# Side-chain swaps in a nanobody against a viral glutaredoxin domain

The surface covered by the binder was a patch of helices and adjoining loops on a glutaredoxin domain-containing protein from unclassified Caudoviricetes. The binder was a 122-residue nanobody (VHH). All structures and binding effects described here were computed, and none was measured.

Target sequence: MKALIYSKQLCNYCVKAKALLEERGVSFELVDCTFSTELTKEMMNRSGQKTFPQIFLDGVHIGGCDDLVALDQSGGLIAG

Starting nanobody: QVQLQESGGGLVQAGGSLRLSCAVSGSIVSEYDMDWYRQAPGKQRELVASLETSGSIFYADSVKGRFTITRDNAKNTVYLQMNSLKPEDTAVYYCHADNGSGSGSVGEPQYWGQGTQVTVSS

Numbering runs sequentially along each chain and follows no antibody scheme. In the starting model, binder L47, F58 and D61 covered the target's K41–N45 helical stretch and nearby G48, while the backbone of binder R45 hydrogen-bonded to target Q49. Binder D35 and D98 formed salt bridges with target K50, and binder V106 lay against target Y13.

Every swap was in the binder. Each variant was built on and compared with the working design, the best one up to that point.

## 1. Position 58

The first variant changed F to Y at position 58 in CDR2, where the ring rested against target K41, M44 and N45. Predicted affinity decreased, and the swap was dropped. No reliable binding pose emerged. Tyrosine adds only a hydroxyl, so the site may have been closely fitted to the nonpolar phenyl ring.

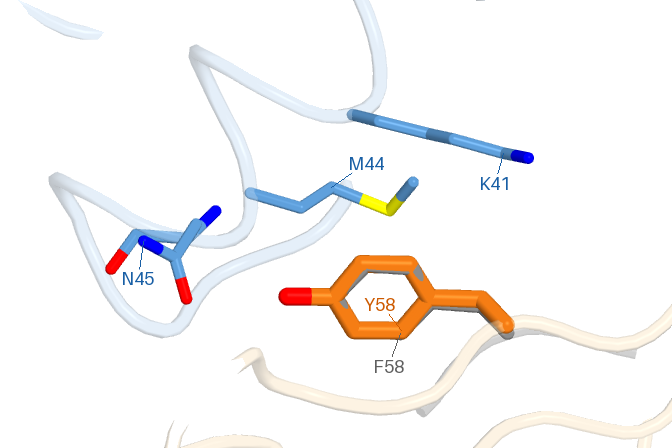
F to Y at position 58 beside target K41, M44 and N45, with the old side chain gray, the new one orange and target residues blue. Here and below, any dashes link polar atoms that lie close in one sampled model; the description keeps to bonds found in a majority of the models.

## 2. Positions 31, 33, 103 and 106

This variant combined E to L at position 31, D to E at 33, S to N at 103 and V to P at 106. E31 had no stable contact, D33 grazed target K50, S103 grazed target K8, T51 and F52, and V106 lay against target Y13.

Predicted affinity increased, and this became the working design. The longer E33 reached K50 in a salt bridge, while N103 and the backbone of binder S101 hydrogen-bonded to K8. P106 kept the Y13 contact, and L31 made no lasting contact. The added polar interactions may have helped, but no swap could be credited individually.

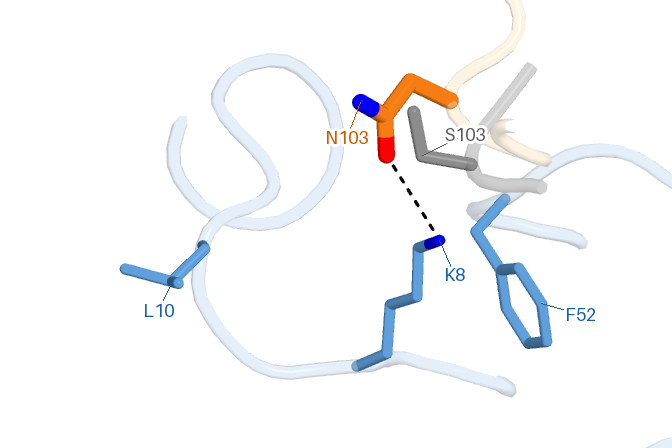
S to N at position 103, with target K8, L10 and F52.

## 3. Positions 58, 102, 104 and 106

The swaps were F to W at position 58, G to Q at 102, G to D at 104 and P to Y at 106. F58 covered the target helix, G102 shared a backbone hydrogen bond with target F52, G104 brushed target Y13 and T51, and P106 met Y13.

A large decrease in predicted affinity followed, and the complex could not be modelled with confidence. Every swap added bulk, and replacing glycines and proline may also have reshaped CDR3.

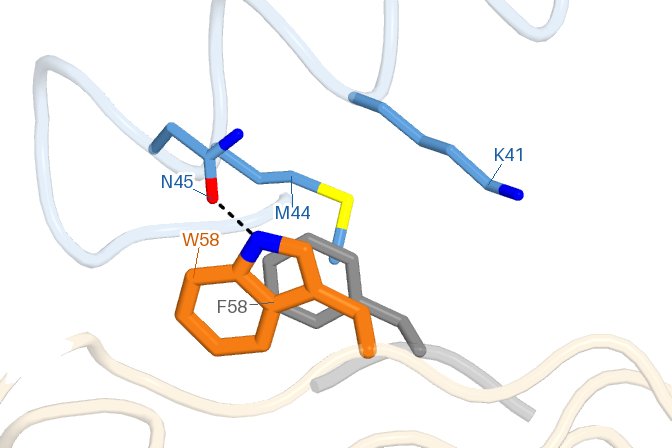
F to W at position 58, with target K41, M44 and N45.

## 4. Positions 58, 101 and 103

Here F to S at position 58 accompanied S to Y at 101 and N to Y at 103. F58 lay on the target helix, while S101 (through its backbone) and N103 hydrogen-bonded to target K8.

Predicted affinity decreased sharply, leaving no dependable pose. Serine could not supply the ring's nonpolar surface, and the tyrosines may have crowded K8, but these effects were not separated.

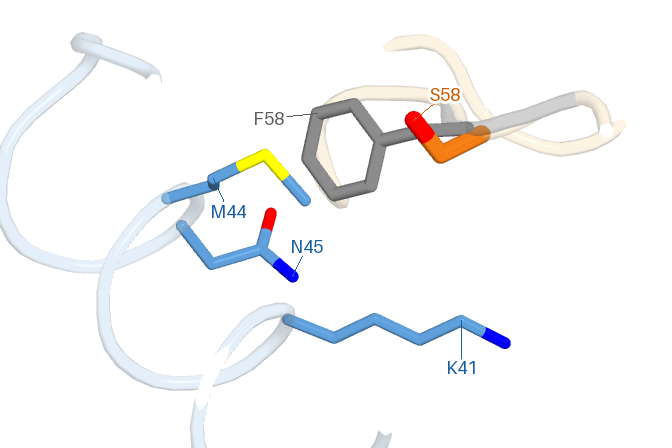
F to S at position 58, laid onto the earlier pose, with target K41, M44 and N45.

## 5. Positions 58, 96, 98 and 103

This variant carried F to I at position 58, H to S at 96, D to I at 98 and N to F at 103. The old residues provided, respectively, the helix contact, a faint touch on target K50, a salt bridge to K50 and a hydrogen bond to target K8.

The decrease in predicted affinity was large, and the binder's placement was uncertain. Losing polar partners for the lysines, the ring at 58, or both could have been responsible.

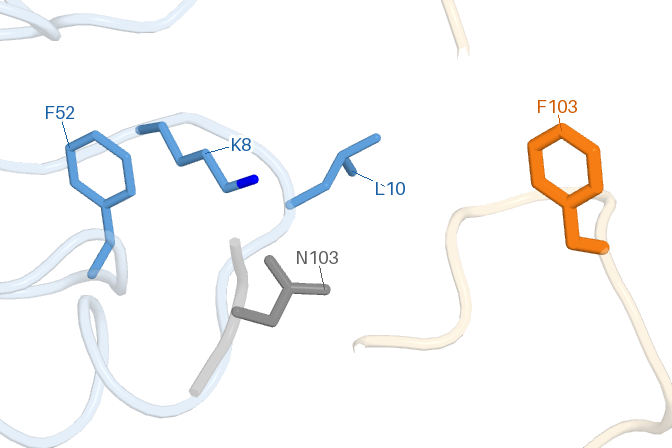
N to F at position 103, laid onto the earlier pose, with target K8, L10 and F52.

## 6. Position 96

A single swap, H to D at position 96, replaced a CDR3 residue that only grazed target K50. Predicted affinity decreased steeply, with no trustworthy pose. An acid near a lysine might seem favorable, but binder E33, D35 and D98 already surrounded K50. Another could have repelled them, or histidine may have supported the base of the loop.

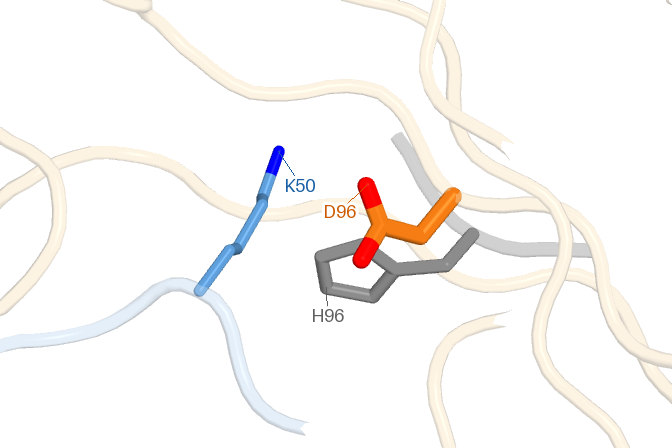
H to D at position 96, with target K50.

## 7. Position 105

The next swap was S to Y at position 105, where serine made only marginal contact with target Y13. Predicted affinity increased, and Y105 joined the working design.

The ring settled against target N12 and Y13 and its hydroxyl hydrogen-bonded to the N12 backbone, although binder P106 lost its Y13 contact. Tyrosine probably suited this helical segment by offering both a broad surface and a polar tip.

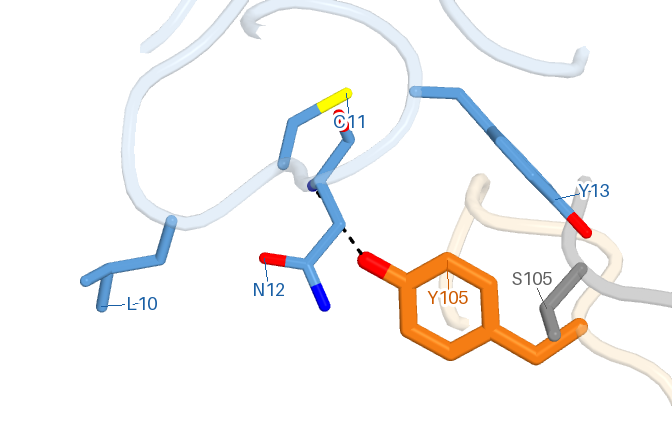
S to Y at position 105, with target L10, C11, N12 and Y13.

## 8. Positions 54, 102 and 110

This variant introduced S to G at position 54, G to Y at 102 and Q to H at 110. Only G102 had a stable contact, its backbone hydrogen bond with target F52.

The combination increased predicted affinity and was carried forward whole. Y102 lay against target T51 in place of that bond. Binder N103 gave up its hydrogen bond to target K8, nestled against T51 and F52, and hydrogen-bonded to the F52 backbone. G54 and H110 made no lasting contact, so the reseating of CDR3 was a plausible, though unisolated, cause.

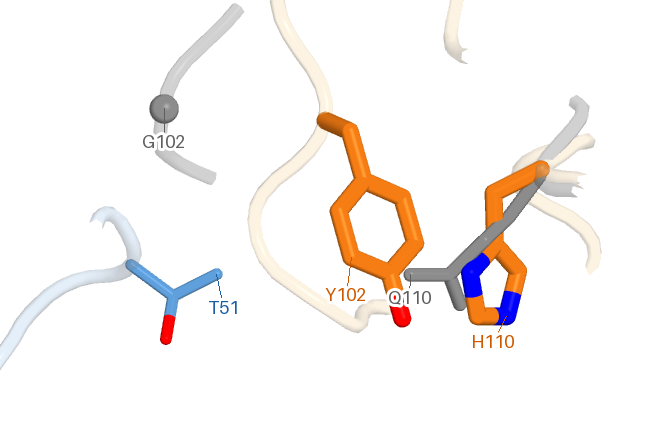
G to Y at position 102 and Q to H at 110, with the old binder laid onto the new pose and target T51 drawn.

## 9. Position 99

The swap N to T at position 99 altered a CDR3 residue with no persistent target contact. Predicted affinity decreased, and N99 was retained. Threonine also lacked contacts, so the interface offered no explanation. Its branched side chain may have disturbed the loop's shape.

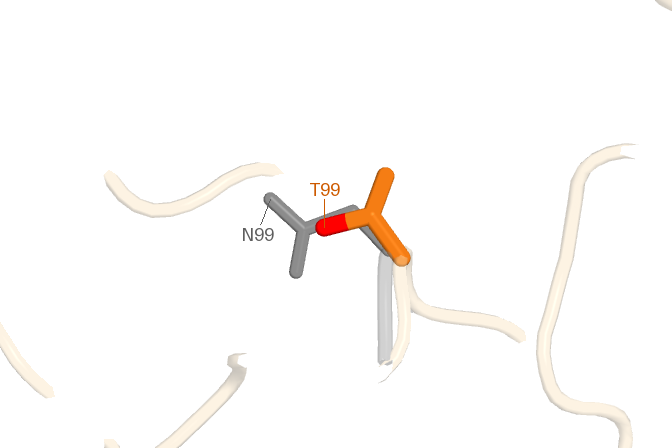
N to T at position 99, with no target residue close enough to be drawn.

## 10. Positions 33, 53 and 101

The swaps were E to D at position 33, T to S at 53 and S to G at 101. E33 formed a salt bridge with target K50, while T53 and, by this stage, S101 had no stable contact.

Predicted affinity was essentially unchanged, and the working design stood. The shorter D33 only grazed K50, and the other positions stayed out of steady contact. The E33 bridge therefore seemed dispensable, unless the other swaps offset its loss.

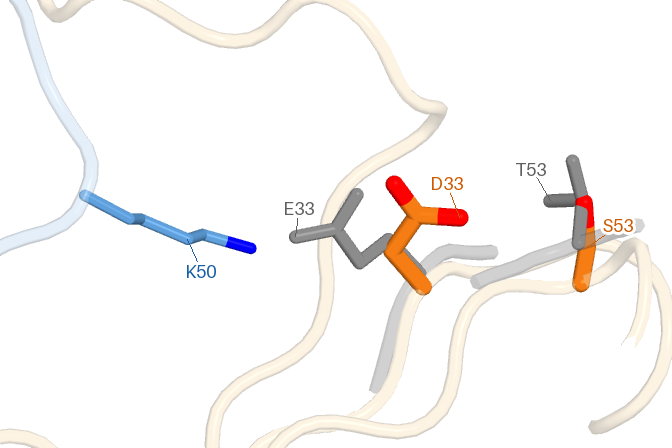
E to D at position 33 and T to S at 53, with target K50.

## 11. Positions 35, 58 and 98

This variant made D to N at position 35, F to N at 58 and D to N at 98. Both aspartates formed salt bridges with target K50, and F58 covered the target helix.

Predicted affinity decreased greatly, and no credible pose was found. Asparagine keeps aspartate's shape without its charge, which would weaken the attraction to K50. The simultaneous loss of F58, however, could alone have explained the result.

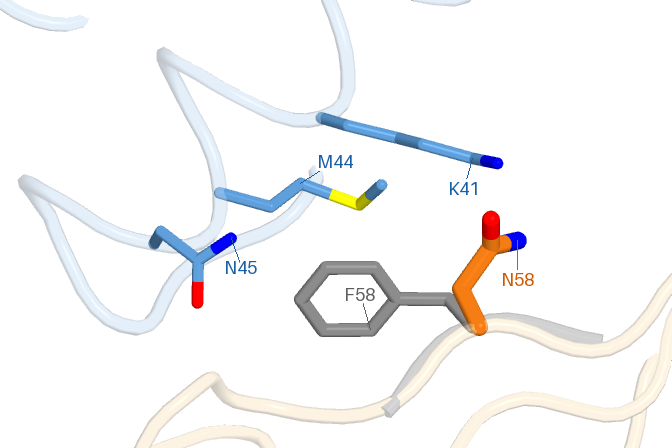
F to N at position 58, laid onto the earlier pose, with target K41, M44 and N45.

## 12. Positions 33, 103, 104 and 105

The swaps were E to N at position 33, N to S at 103, G to Y at 104 and Y to V at 105. On the target, E33 paired with K50, N103 held T51 and F52, the G104 backbone hydrogen-bonded to Y13, and Y105 covered N12 and Y13.

The result was a large decrease in predicted affinity. N33 and Y104 made only glancing contacts, S103 moved against target C11, and V105 had no stable partner. Binder Y102 shifted from T51 to F52 and P106 returned to Y13, apparently without compensating.

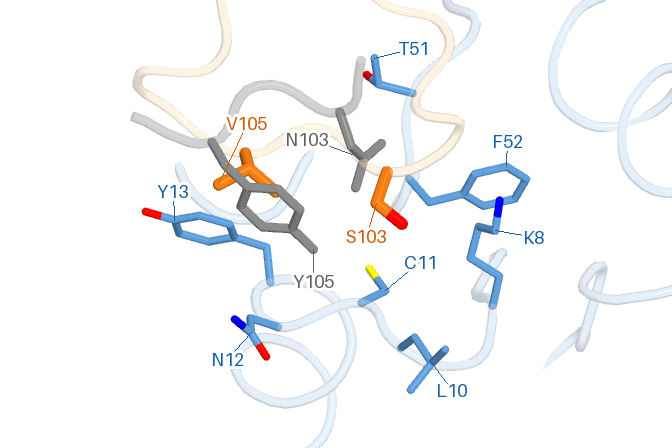
N to S at position 103 and Y to V at 105, with target K8, L10, C11, N12, Y13, T51 and F52.

## 13. Positions 96, 104 and 105

Here H to R at position 96 was combined with G to Y at 104 and Y to F at 105. H96 grazed target K50, G104 hydrogen-bonded to target Y13, and Y105 engaged target N12 and Y13.

Predicted affinity decreased by a wide margin. R96 put a positive charge near K50. Y104 lodged against target T40, K50 and F52, while F105 left the helix and only brushed target T51. Charge repulsion and the displaced loop could both have contributed.

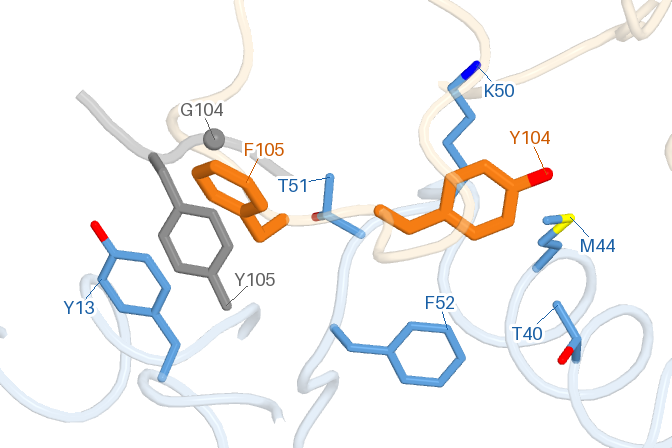
G to Y at position 104 and Y to F at 105, with the old binder laid onto the new pose and target Y13, T40, M44, K50, T51 and F52 drawn.

## 14. Position 104

This variant changed only G to S at position 104, whose backbone hydrogen-bonded to target Y13. Predicted affinity decreased, and glycine stayed.

S104 bonded to target K8 instead. Binder Y102 and N103 moved against target K50, and N103 traded its side-chain hold on T51 and F52 for a backbone bond to F52. That so small a side chain rearranged the loop suggested a need for glycine's flexibility or compactness.

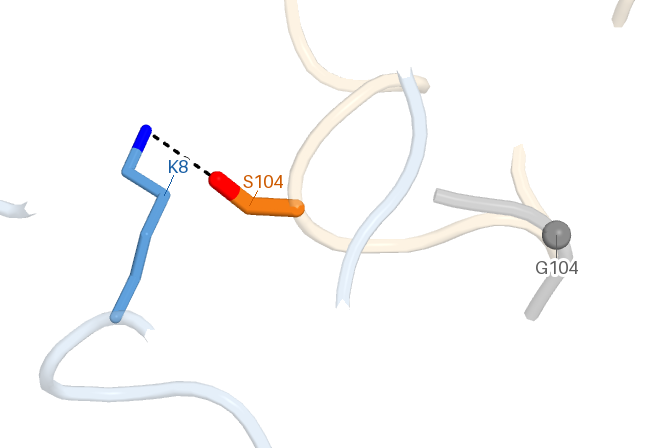
G to S at position 104, with the old binder laid onto the new pose and target K8 drawn.

## 15. Position 102

The swap Y to T at position 102 removed the ring lying against target T51. Predicted affinity decreased substantially.

T102 hydrogen-bonded to target K8 and to the F52 backbone, and binder N103 regained its K8 bond. However, N103 lost its T51 contact and its bond to the F52 backbone, and binder L47 lost contact with target M44. The new bonds evidently did not compensate, perhaps because tyrosine had helped seat the loop on T51.

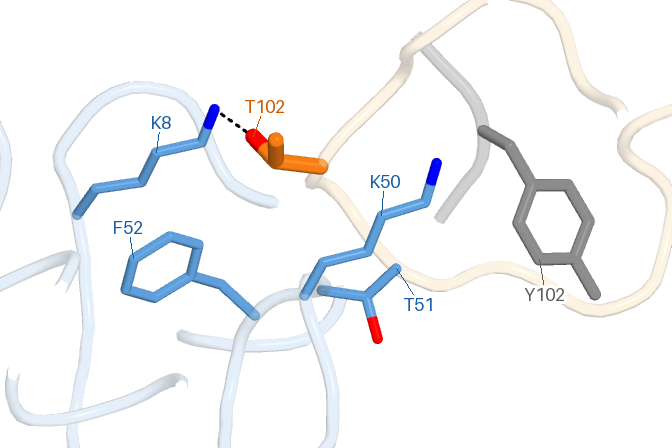
Y to T at position 102, with the old binder laid onto the new pose and target K8, K50, T51 and F52 drawn.

## 16. Position 58

The swap F to L at position 58 replaced the ring against target K41, M44 and N45. Predicted affinity decreased sharply, and the pose could not be established. Leucine is also hydrophobic, so this result and the tyrosine variant together suggested a requirement for the flat, nonpolar shape of phenylalanine.

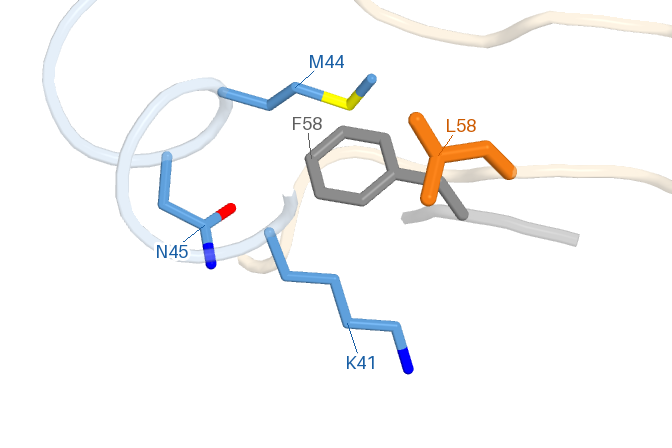
F to L at position 58, with target K41, M44 and N45.

## 17. Position 104

This variant made G to K at position 104, the site of the backbone hydrogen bond to target Y13. There was a large decrease in predicted affinity.

K104 found no stable partner, binder N103 released target F52, and binder Y105 lost its bond to the target N12 backbone. As with serine, a side chain here appeared to unseat its neighbors. Positive charge near a lysine-rich surface may have added to the cost.

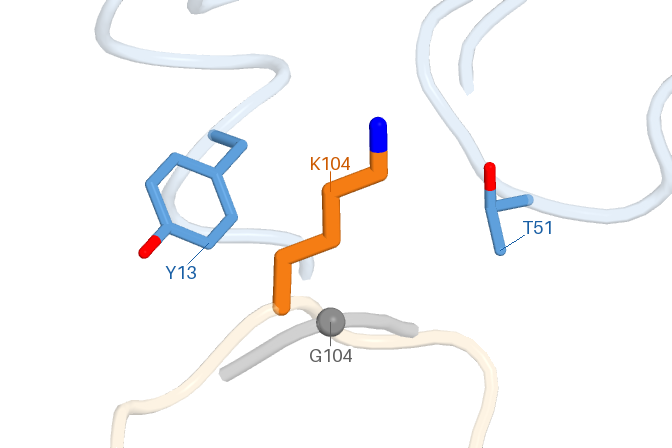
G to K at position 104, with target Y13 and T51.

## 18. Position 105

The swap Y to F at position 105 removed the hydroxyl from the ring that engaged target N12 and Y13. Predicted affinity decreased, so tyrosine was kept. F105 still lay against Y13 but lost both the contact and the hydrogen bond with N12, suggesting that the hydroxyl anchored the ring.

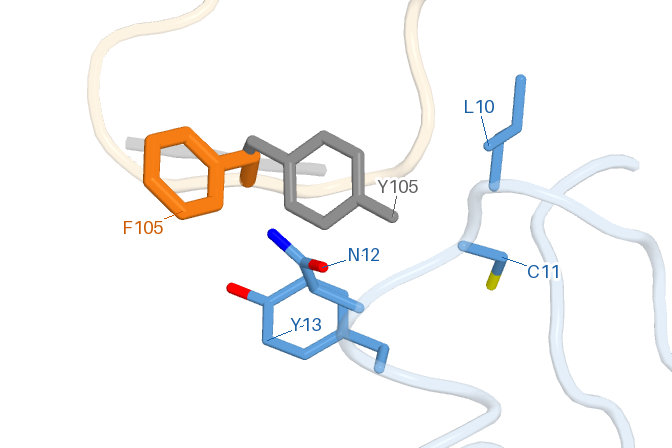
Y to F at position 105, with target L10, C11, N12 and Y13.

## The final design

The best design overall was variant 8, which also carried the swaps from variants 2 and 7. Its predicted affinity was far higher than that of the starting nanobody, although its modelled interface was only moderately confident.

Final nanobody: QVQLQESGGGLVQAGGSLRLSCAVSGSIVSLYEMDWYRQAPGKQRELVASLETGGSIFYADSVKGRFTITRDNAKNTVYLQMNSLKPEDTAVYYCHADNGSYNGYPGEPHYWGQGTQVTVSS

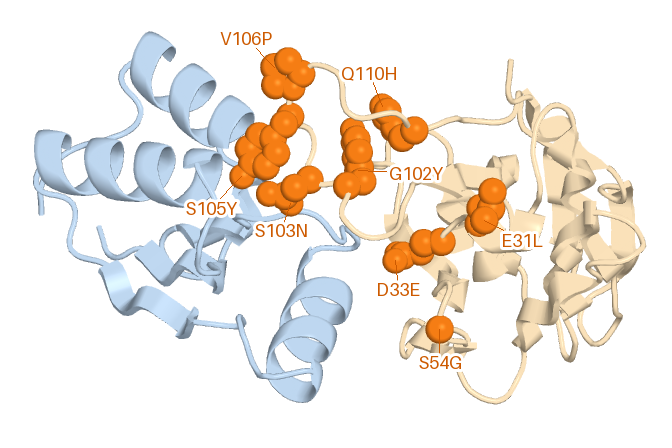
The final complex, with the target pale blue, the binder pale orange and side chains that differ from the start shown as orange spheres.

## What the predictions favor on this target

The predictions favored phenylalanine at binder position 58, against target K41, M44 and N45. Every variant that replaced it lost a reliable pose. The neighboring framework contacts from binder R45, L47 and D61 were present at both start and finish but were never tested by swaps.

Target K50 was met by acidic side chains at binder 35 and 98, although their individual value was not isolated. Position 33 appeared to accept either acid. Histidine was preferred at 96, where aspartate alone, and arginine or serine alongside other swaps, lowered predicted affinity.

In CDR3, the predictions favored tyrosine at 102 against target T51, asparagine at 103 against T51 and F52 (supported only by combined swaps), glycine at 104, and tyrosine at 105 with its hydroxyl bonded to the target N12 backbone. They argued against adding a side chain at 104, placing threonine at 99 or 102, removing the hydroxyl at 105, or gaining hydrogen bonds to target K8 at the expense of the loop's fit on T51, F52, N12 and Y13.